# Antibody Fv design against Pcc1

The target is transcription factor Pcc1 from Nitrososphaera: MKSYRAKIRVSAKSSRVAASIHDALAPDLKRLPKTEGRAAISLKNSDIIFDIETPDIASLRASINSYIRLADASYKCIVTAASNN

Starting Fv, numbered sequentially along each chain: VH: EVQLVESGAEVKKPGASVKVSCKASGYTFTDSAIHWVRQAPGQRLEWMGWIFAGNGETKYSQKFQDRVTITRDTSASTAYMELSSLRSEDTAIYYCARSPAFLINPLLIQFHDALDYWGQGTLVTVSS VL: QSALTQPASVSGSPGQSITISCTGTSSDIGGYDDVSWFQQHPGKAPKLMLYDVSRRPSGVSSRFSGSKSGNTASLTISGLQAEDEADYYCSSYTSGNRYVFGGGTKLTVL

Structure prediction before any mutation:
Amino acid sequence: MKSYRAKIRVSAKSSRVAASIHDALAPDLKRLPKTEGRAAISLKNSDIIFDIETPDIASLRASINSYIRLADASYKCIVTAASNN
Amino acid sequence: EVQLVESGAEVKKPGASVKVSCKASGYTFTDSAIHWVRQAPGQRLEWMGWIFAGNGETKYSQKFQDRVTITRDTSASTAYMELSSLRSEDTAIYYCARSPAFLINPLLIQFHDALDYWGQGTLVTVSS
Amino acid sequence: QSALTQPASVSGSPGQSITISCTGTSSDIGGYDDVSWFQQHPGKAPKLMLYDVSRRPSGVSSRFSGSKSGNTASLTISGLQAEDEADYYCSSYTSGNRYVFGGGTKLTVL
Repeated sequence: MKSYRAKIRVSAKSSRVAASIHDALAPDLKRLPKTEGRAAISLKNSDIIFDIETPDIASLRASINSYIRLADASYKCIVTAASNN
Repeated sequence: EVQLVESGAEVKKPGASVKVSCKASGYTFTDSAIHWVRQAPGQRLEWMGWIFAGNGETKYSQKFQDRVTITRDTSASTAYMELSSLRSEDTAIYYCARSPAFLINPLLIQFHDALDYWGQGTLVTVSS
Repeated sequence: QSALTQPASVSGSPGQSITISCTGTSSDIGGYDDVSWFQQHPGKAPKLMLYDVSRRPSGVSSRFSGSKSGNTASLTISGLQAEDEADYYCSSYTSGNRYVFGGGTKLTVL
């Protein structure tokens, strides 16, 4: 049985920023349908690592795009938190 | 076709500086990091640093951080490496190499850590 | 920032398989899957043979394969050929947006 995997490294400006994005995204990844494959998110220093496995390449590409969009969306939350001081 | 073309060989005296250029073609220059790697005669490869062409951010090896400056000119699709306070042990071939990299937002860069294309190398000789 | 550890040399006969090891730490090979392998013939620039531990670029023979376990990555060349005689380097991402190369391994085909 063949599966398609990707590990995506996203580097943040700081470990604090990486932790904020990781914490914002982790609940959303737990809600993904099991039939689409699996995804895990981990935090290592200033790096956010997405580990994605899907049954076909189209699903892999779609998952990668979705996770990058989620990471991008968290930027607004970080910018808002920084401005409240 | 992706190409990285480096500037020509240099002969320098101790204490001088050298600036090597790396002109990229065949791809979107700003969607890459340019790495600089050197190799002294008969020696191993040494990573010196990189620049993300998209925003100009750099990171340097601890060994070289006090003497190396990496810059880029996006309008010329060219990266530069300048090494100052040259010593004879800086005699080496200096390579540029690219990896794909993409700006997600001002706080995040997606890196692909594959040095898939290399320049031809620039010999820098430091002698008195 | 220490180099990744590779054996200084390995050798094999045509048709055999050989493996080159690359050992680092939990901050590089053990912590990330961003290991690459490069082949370098004398007088030439390095050529990417594998990236992301085991992925082959277009045009690289399937005789080249890669793996990792813990802090050690491995390059395996099967069906050894005379043109495989070269220097081989591993590299890895290391935390803090830095990179490190191994010391290099000279492969001799006997």

However plausible, the structures and binding effects here are only computed predictions, not measurements.

## CDR-H3 and the target helix

Trial 1 makes VH N55->W, N105->Q and I109->T. In the starting design, the first incumbent, VH N55 grazes target K13, VH N105 hydrogen-bonds to target D72 and rests against Y75, and VH I109 pairs backbones with target S11. What follows for binding is a large predicted impairment. The variant has no reliable placement on the target, and no one mutation can be blamed.

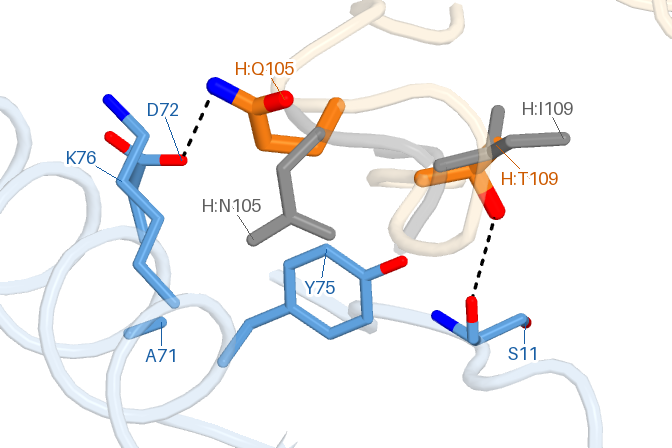
VH I109->T and N105->Q near target S11, D72 and Y75, with old side chains gray, new ones orange and target residues blue. Dashes in these pictures mark polar contacts in a single prediction; the text follows the consensus of the predictions, so the two can differ.

Trial 2 combines VH I104->V with VL Y32->R and Y93->Q. VH I104 lies against target V10, I68 and D72, while both tyrosines touch target R9 and hydrogen-bond to D47. Following these mutations, the binder is expected to bind much less tightly. Its position is unresolved; lost aromatic surface and a positive charge near target R9 are possible causes.

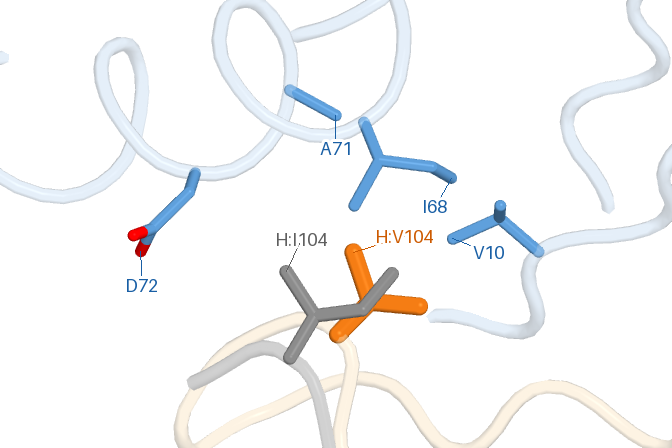
VH I104->V, laid onto the earlier pose, with target V10, I68 and D72.

Trial 3 changes only VH N105->Y, at the contact with target D72 and Y75. With this mutation, the target is predicted to find the binder a far looser partner. No dependable complex emerges. Asparagine's compact amide probably suits the hydrogen bond to target D72 in a way that a bulky ring cannot.

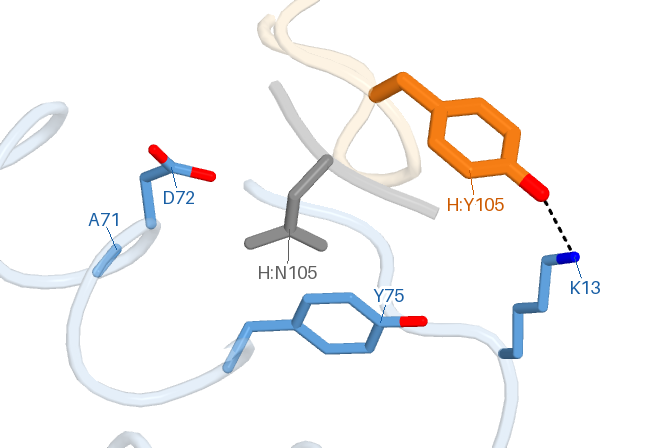
VH N105->Y beside target D72 and Y75.

## The target strand from K7 to S11 and its surroundings

Trial 4 brings VH F111->L, VH D113->E and VL G31->S. VH F111 pairs backbones with target R9 and covers R9 and S11, VH D113 forms a salt bridge with R9, and VL G31 brushes target K44. The predicted result is severely impaired binding. The binding mode is uncertain, but even these conservative swaps may upset the fit around target R9.

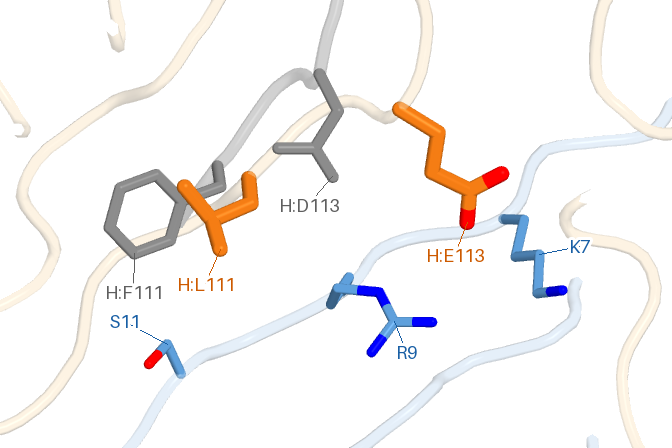
VH F111->L and D113->E with target K7, R9 and S11.

Trial 5 makes VH N105->V, L108->M and D113->Y. The outer two hold target D72 and R9 respectively, and VH L108 nestles among target V10, A12, I21 and A71. After these mutations, the binder is expected to hold the target far less tightly. It has no trustworthy placement. Valine cannot replace the amide's hydrogen bond, nor tyrosine the salt bridge, and either loss could contribute.

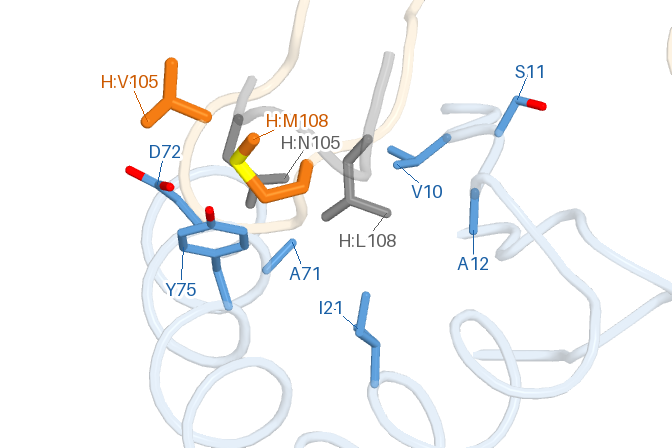
VH L108->M and N105->V, laid onto the earlier pose, with target V10, I21, D72 and Y75.

Trial 6 introduces VH N55->L, VH P106->A and VL D33->T, where the old residues graze target K13, lean on Y75 and touch K7, respectively. The target is predicted to find this a much looser partner. The complex is poorly defined. Removing proline may relax CDR-H3, and threonine gives up a charge that complements target K7.

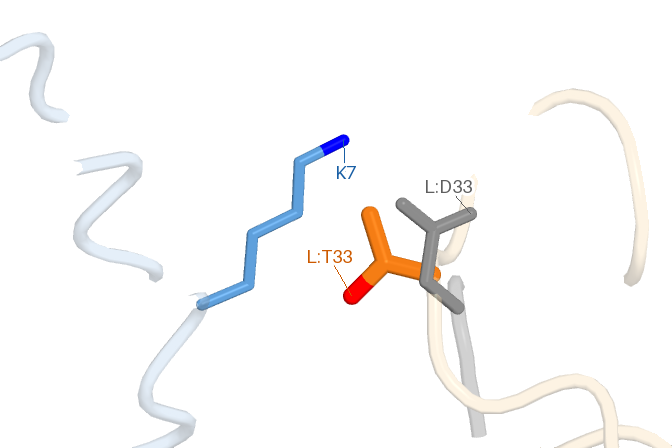
VL D33->T beside target K7.

## CDR-H3 and the light-chain rim

Trial 7 makes VH Q110->A, VL G31->Y and VL R55->Q. VH Q110 lies against target I8, VL G31 skims target K44, and VL R55 hydrogen-bonds to the backbone of target R5. What follows is a predicted enhancement of binding, and this becomes the incumbent.

VL Y31 rests on target K44 and hydrogen-bonds to it through backbone, VL Q55 keeps the bond to R5 and adds close contact, and VH A110 only brushes I8, R9 and V10. VH F102 now meets target I68 and VL D52 engages K7, although the VH L107 backbone bond to K13, the VH L108 contact with A71 and the VL D34 salt bridge to R9 disappear. A broader light-chain footprint may explain the gain, but the mutations share the credit.

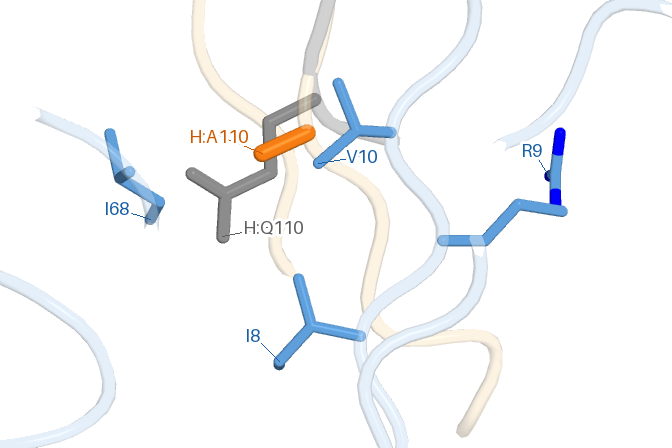
VH Q110->A with target I8, R9, V10 and I68.

Trial 8 revisits those contacts with target I8, K44 and R5 through VH A110->S, VL Y31->E and VL Q55->R. Following these mutations, the binder is expected to bind much less tightly. VH S110 and VL R55 keep their predecessors' contacts, but VL E31 finds no stable partner, and VL Y32 loses its contact with target R9 and its bond to D47. A weakened CDR-L1 seems the likeliest cause, despite a new salt bridge from VL D34 to target K7.

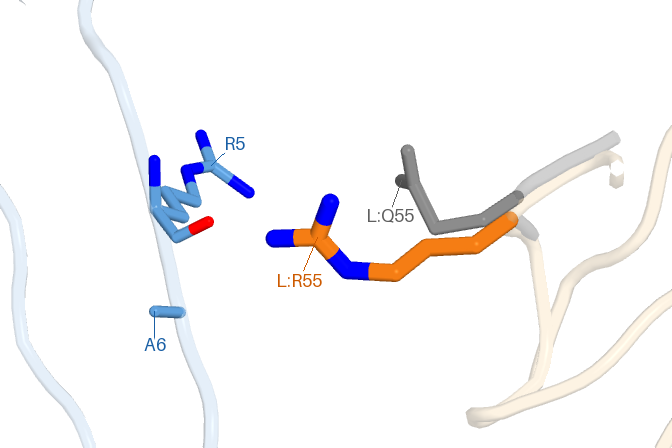
VL Q55->R with target R5 and A6, the old binder laid onto the new pose.

Trial 9 combines VH L107->G, VH H112->A and VL Y31->D. The leucine lies against target K13 and Y75, the histidine against I8 and the tyrosine against K44. The target is predicted to find this a looser partner. VH G107 and A112 make only glancing contacts. VL D31 and D33 gain salt bridges to target K44 and K7, but VH D113 loses its bridge to R9. The new ion pairs apparently do not repay the losses along the strand.

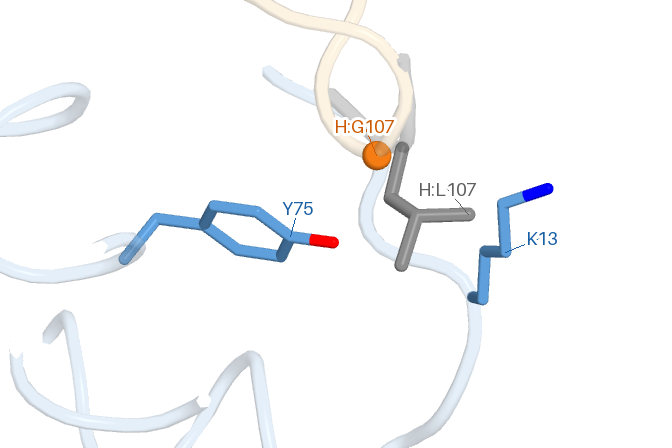
VH L107->G with target K13 and Y75.

Trial 10 makes VH L108->R, VL Y32->E and VL R56->K. VH L108 sits among target V10, A12, I21 and Y75, VL Y32 spans target R9, K44, D47 and I49, and VL R56 has no steady contact. The predicted effect on binding is a large impairment. No clear placement results. Arginine probably suits the hydrophobic patch poorly, and glutamate may repel target D47.

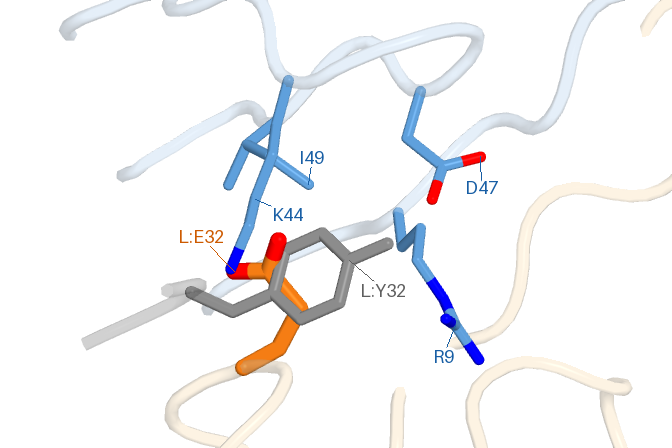
VL Y32->E with target R9, K44, D47 and I49.

Trial 11 introduces VH F111->V, VL Y31->M and VL Y93->W, replacing rings that rest on target R9 and S11, on K44 and on R9, respectively. With these mutations, the binder is expected to bind far less tightly. The pose is unreliable. As in trial 4, losing the VH F111 ring may matter, since flat aromatics stack well against arginine.

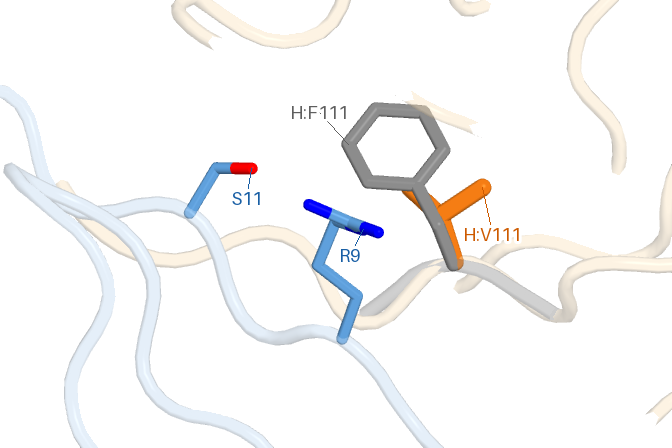
VH F111->V with target R9 and S11.

## CDR-H3 and CDR-L3, from target Y75 to R9

Trial 12 makes VH N105->E, VH L107->F and VL R56->K. VH N105 bonds to target D72, VH L107 touches K13 and Y75, and VL R56 has no lasting partner. The target is predicted to find this a much looser partner. The complex is unresolved, but an acid beside target D72 is a plausible liability.

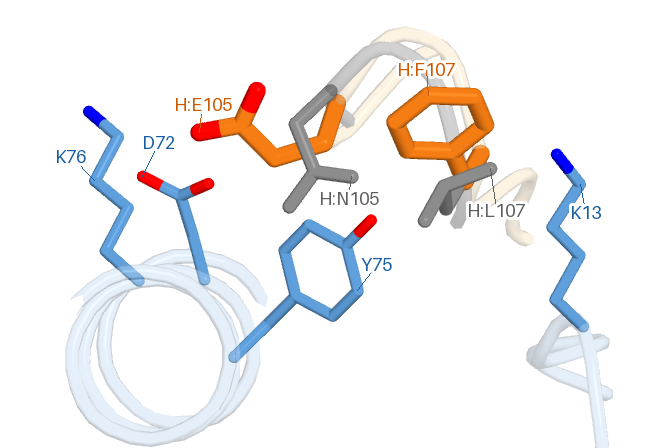
VH L107->F and N105->E with target K13, D72 and Y75.

Trial 13 brings VH H112->Y, VH D113->N and VL G96->E. The histidine touches target I8, the aspartate bridges to R9, and the glycine makes no steady contact. What follows is enhanced predicted binding, making this the incumbent. VH Y112 still lies on target I8, VH N113 hydrogen-bonds to R9, VL E96 stays unengaged, and VL Q55 loses its bond to R5. The contacts do not explain the gain, though a larger ring may cover target I8 better.

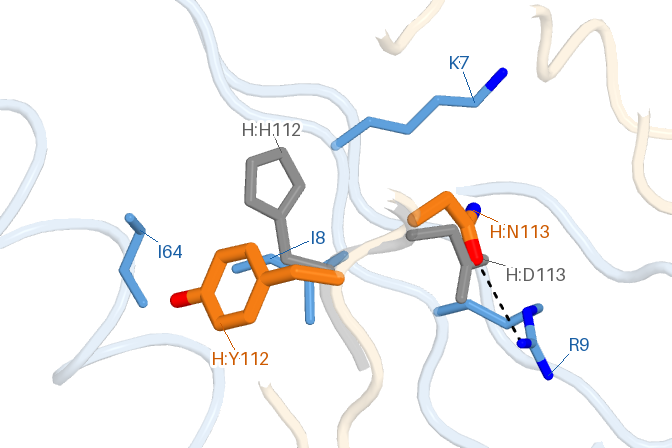
VH H112->Y and D113->N with target K7, I8, R9 and I64.

Trial 14 changes only VL Y93->E, where tyrosine rests on target R9 and hydrogen-bonds to it. Following this mutation, the binder is expected to bind less tightly. Glutamate forms a salt bridge with target R9, but VH N113 loses its bond to R9, and VL Y31 and Y32 lose contacts with N45. Tyrosine probably supports the surrounding network better than a direct charge pair does.

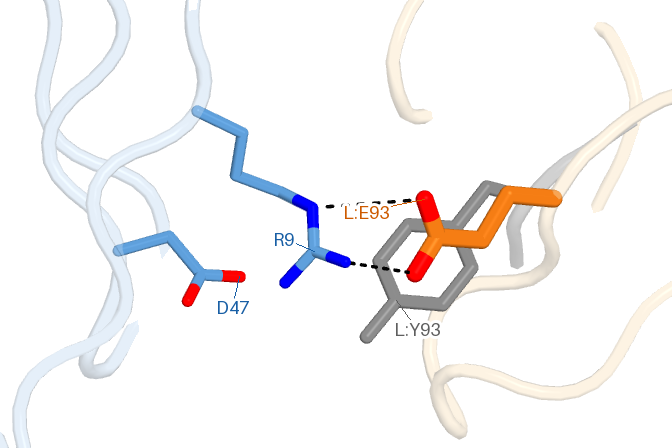
VL Y93->E with target R9 and D47.

Trial 15 combines VH I104->L, VH N113->D and VL Y31->S. The isoleucine touches target V10, I68 and D72, the asparagine bonds to R9, and the tyrosine contacts and hydrogen-bonds to K44 and N45. The target is predicted to find this a far looser partner. VH L104 keeps the same neighbours and VH D113 restores the salt bridge, but VL S31 only grazes target K44, and VL Y32 loses contacts with K7, R9 and D47. As in trial 8, CDR-L1 is the likely weak point.

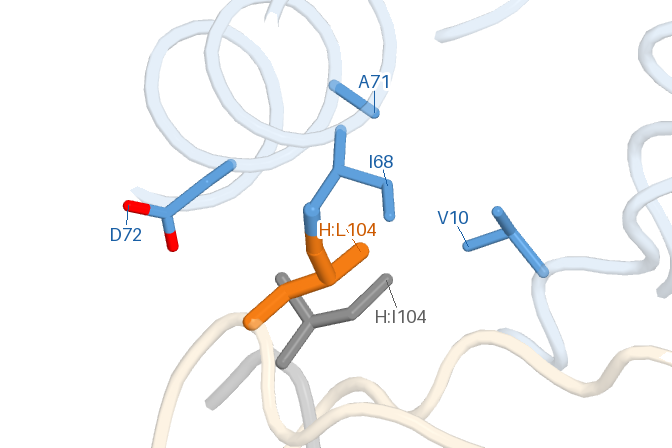
VH I104->L with target V10, I68 and D72.

## CDR-H3 beside target K13 and I8

Trial 16 makes VH L107->G alone, where leucine lies against target K13 and Y75. The predicted consequence is enhanced binding, and the variant becomes the incumbent. Glycine merely brushes target S11, A12, K13 and Y75, so added contact is not the explanation; it may let the loop turn with less strain. The setback in trial 9 therefore probably reflects the accompanying mutations or the different background.

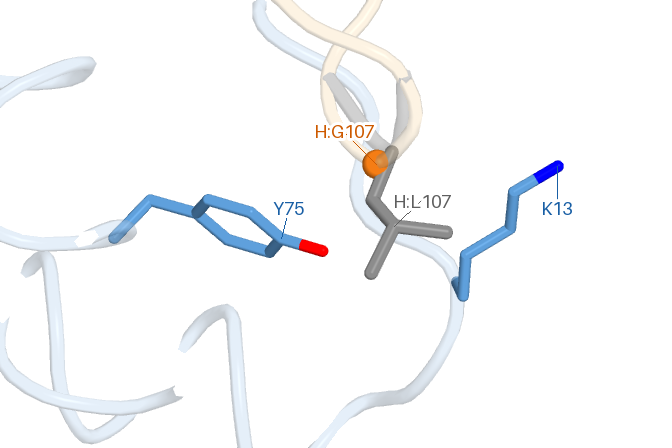
VH L107->G beside target K13 and Y75.

Trial 17 makes VH G107->L, A110->L and Y112->P. The glycine skims target S11 to K13 and Y75, the alanine skims I8 to V10 and I68, and the tyrosine covers I8. Following these mutations, the binder is expected to bind much less tightly. VH L107 gains a backbone bond to target K13 and VH L110 meets I8 and I68, but VH P112 only grazes K7, VH F102 leaves I68 and VH L108 leaves Y75. Extra bulk and a rigid proline may distort the loop.

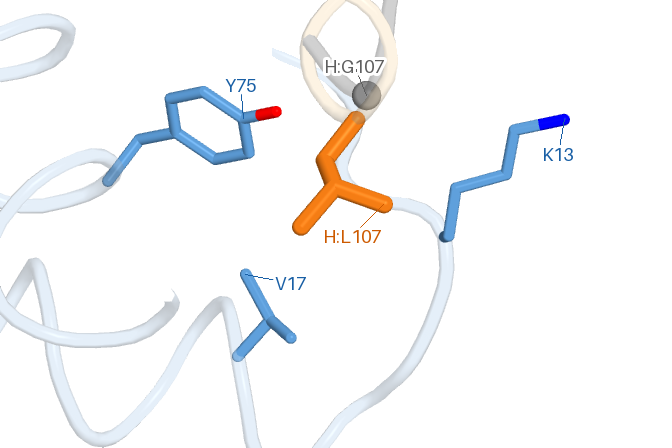
VH G107->L with target K13, V17 and Y75.

## What the target wants

The best design is that of trial 16, which also carries the mutations of trials 7 and 13. It has a confidently modelled interface and is predicted to bind far better than the start.

Its sequence: VH: EVQLVESGAEVKKPGASVKVSCKASGYTFTDSAIHWVRQAPGQRLEWMGWIFAGNGETKYSQKFQDRVTITRDTSASTAYMELSSLRSEDTAIYYCARSPAFLINPGLIAFYNALDYWGQGTLVTVSS VL: QSALTQPASVSGSPGQSITISCTGTSSDIGYYDDVSWFQQHPGKAPKLMLYDVSQRPSGVSSRFSGSKSGNTASLTISGLQAEDEADYYCSSYTSENRYVFGGGTKLTVL

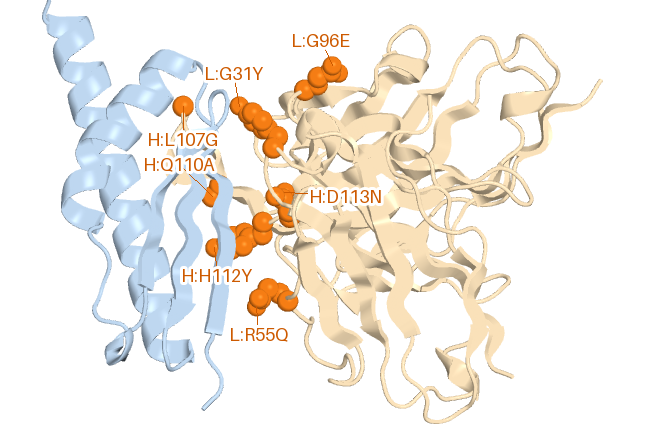
The final complex, with the target pale blue, the binder pale orange and side chains that differ from the start as orange spheres.

The predictions favor a CDR-H3 that pairs backbones with target R9 and S11 through VH F111 and I109, and sets the aliphatic VH I104 and L108 against the patch around target V10, I21 and I68. Target D72 is suited by asparagine at VH 105, and the loop by glycine at VH 107. Target R9 is best met by the rings of VH F111, VL Y32 and VL Y93, with VH N113 adding a hydrogen bond. Alanine at VH 110 and tyrosines at VH 112 and VL 31, the latter against target K44 and N45, are also favored, though only tested alongside other mutations.

The predictions argue against a bulky ring at VH 105 and against trading VL Y93 for an acid. Less certainly, they disfavor charge at VH 108 or VL 32 and losing the rings at VH 111, VH 112 or VL 31. An extra salt bridge or a larger side chain is no guarantee of tighter predicted binding here.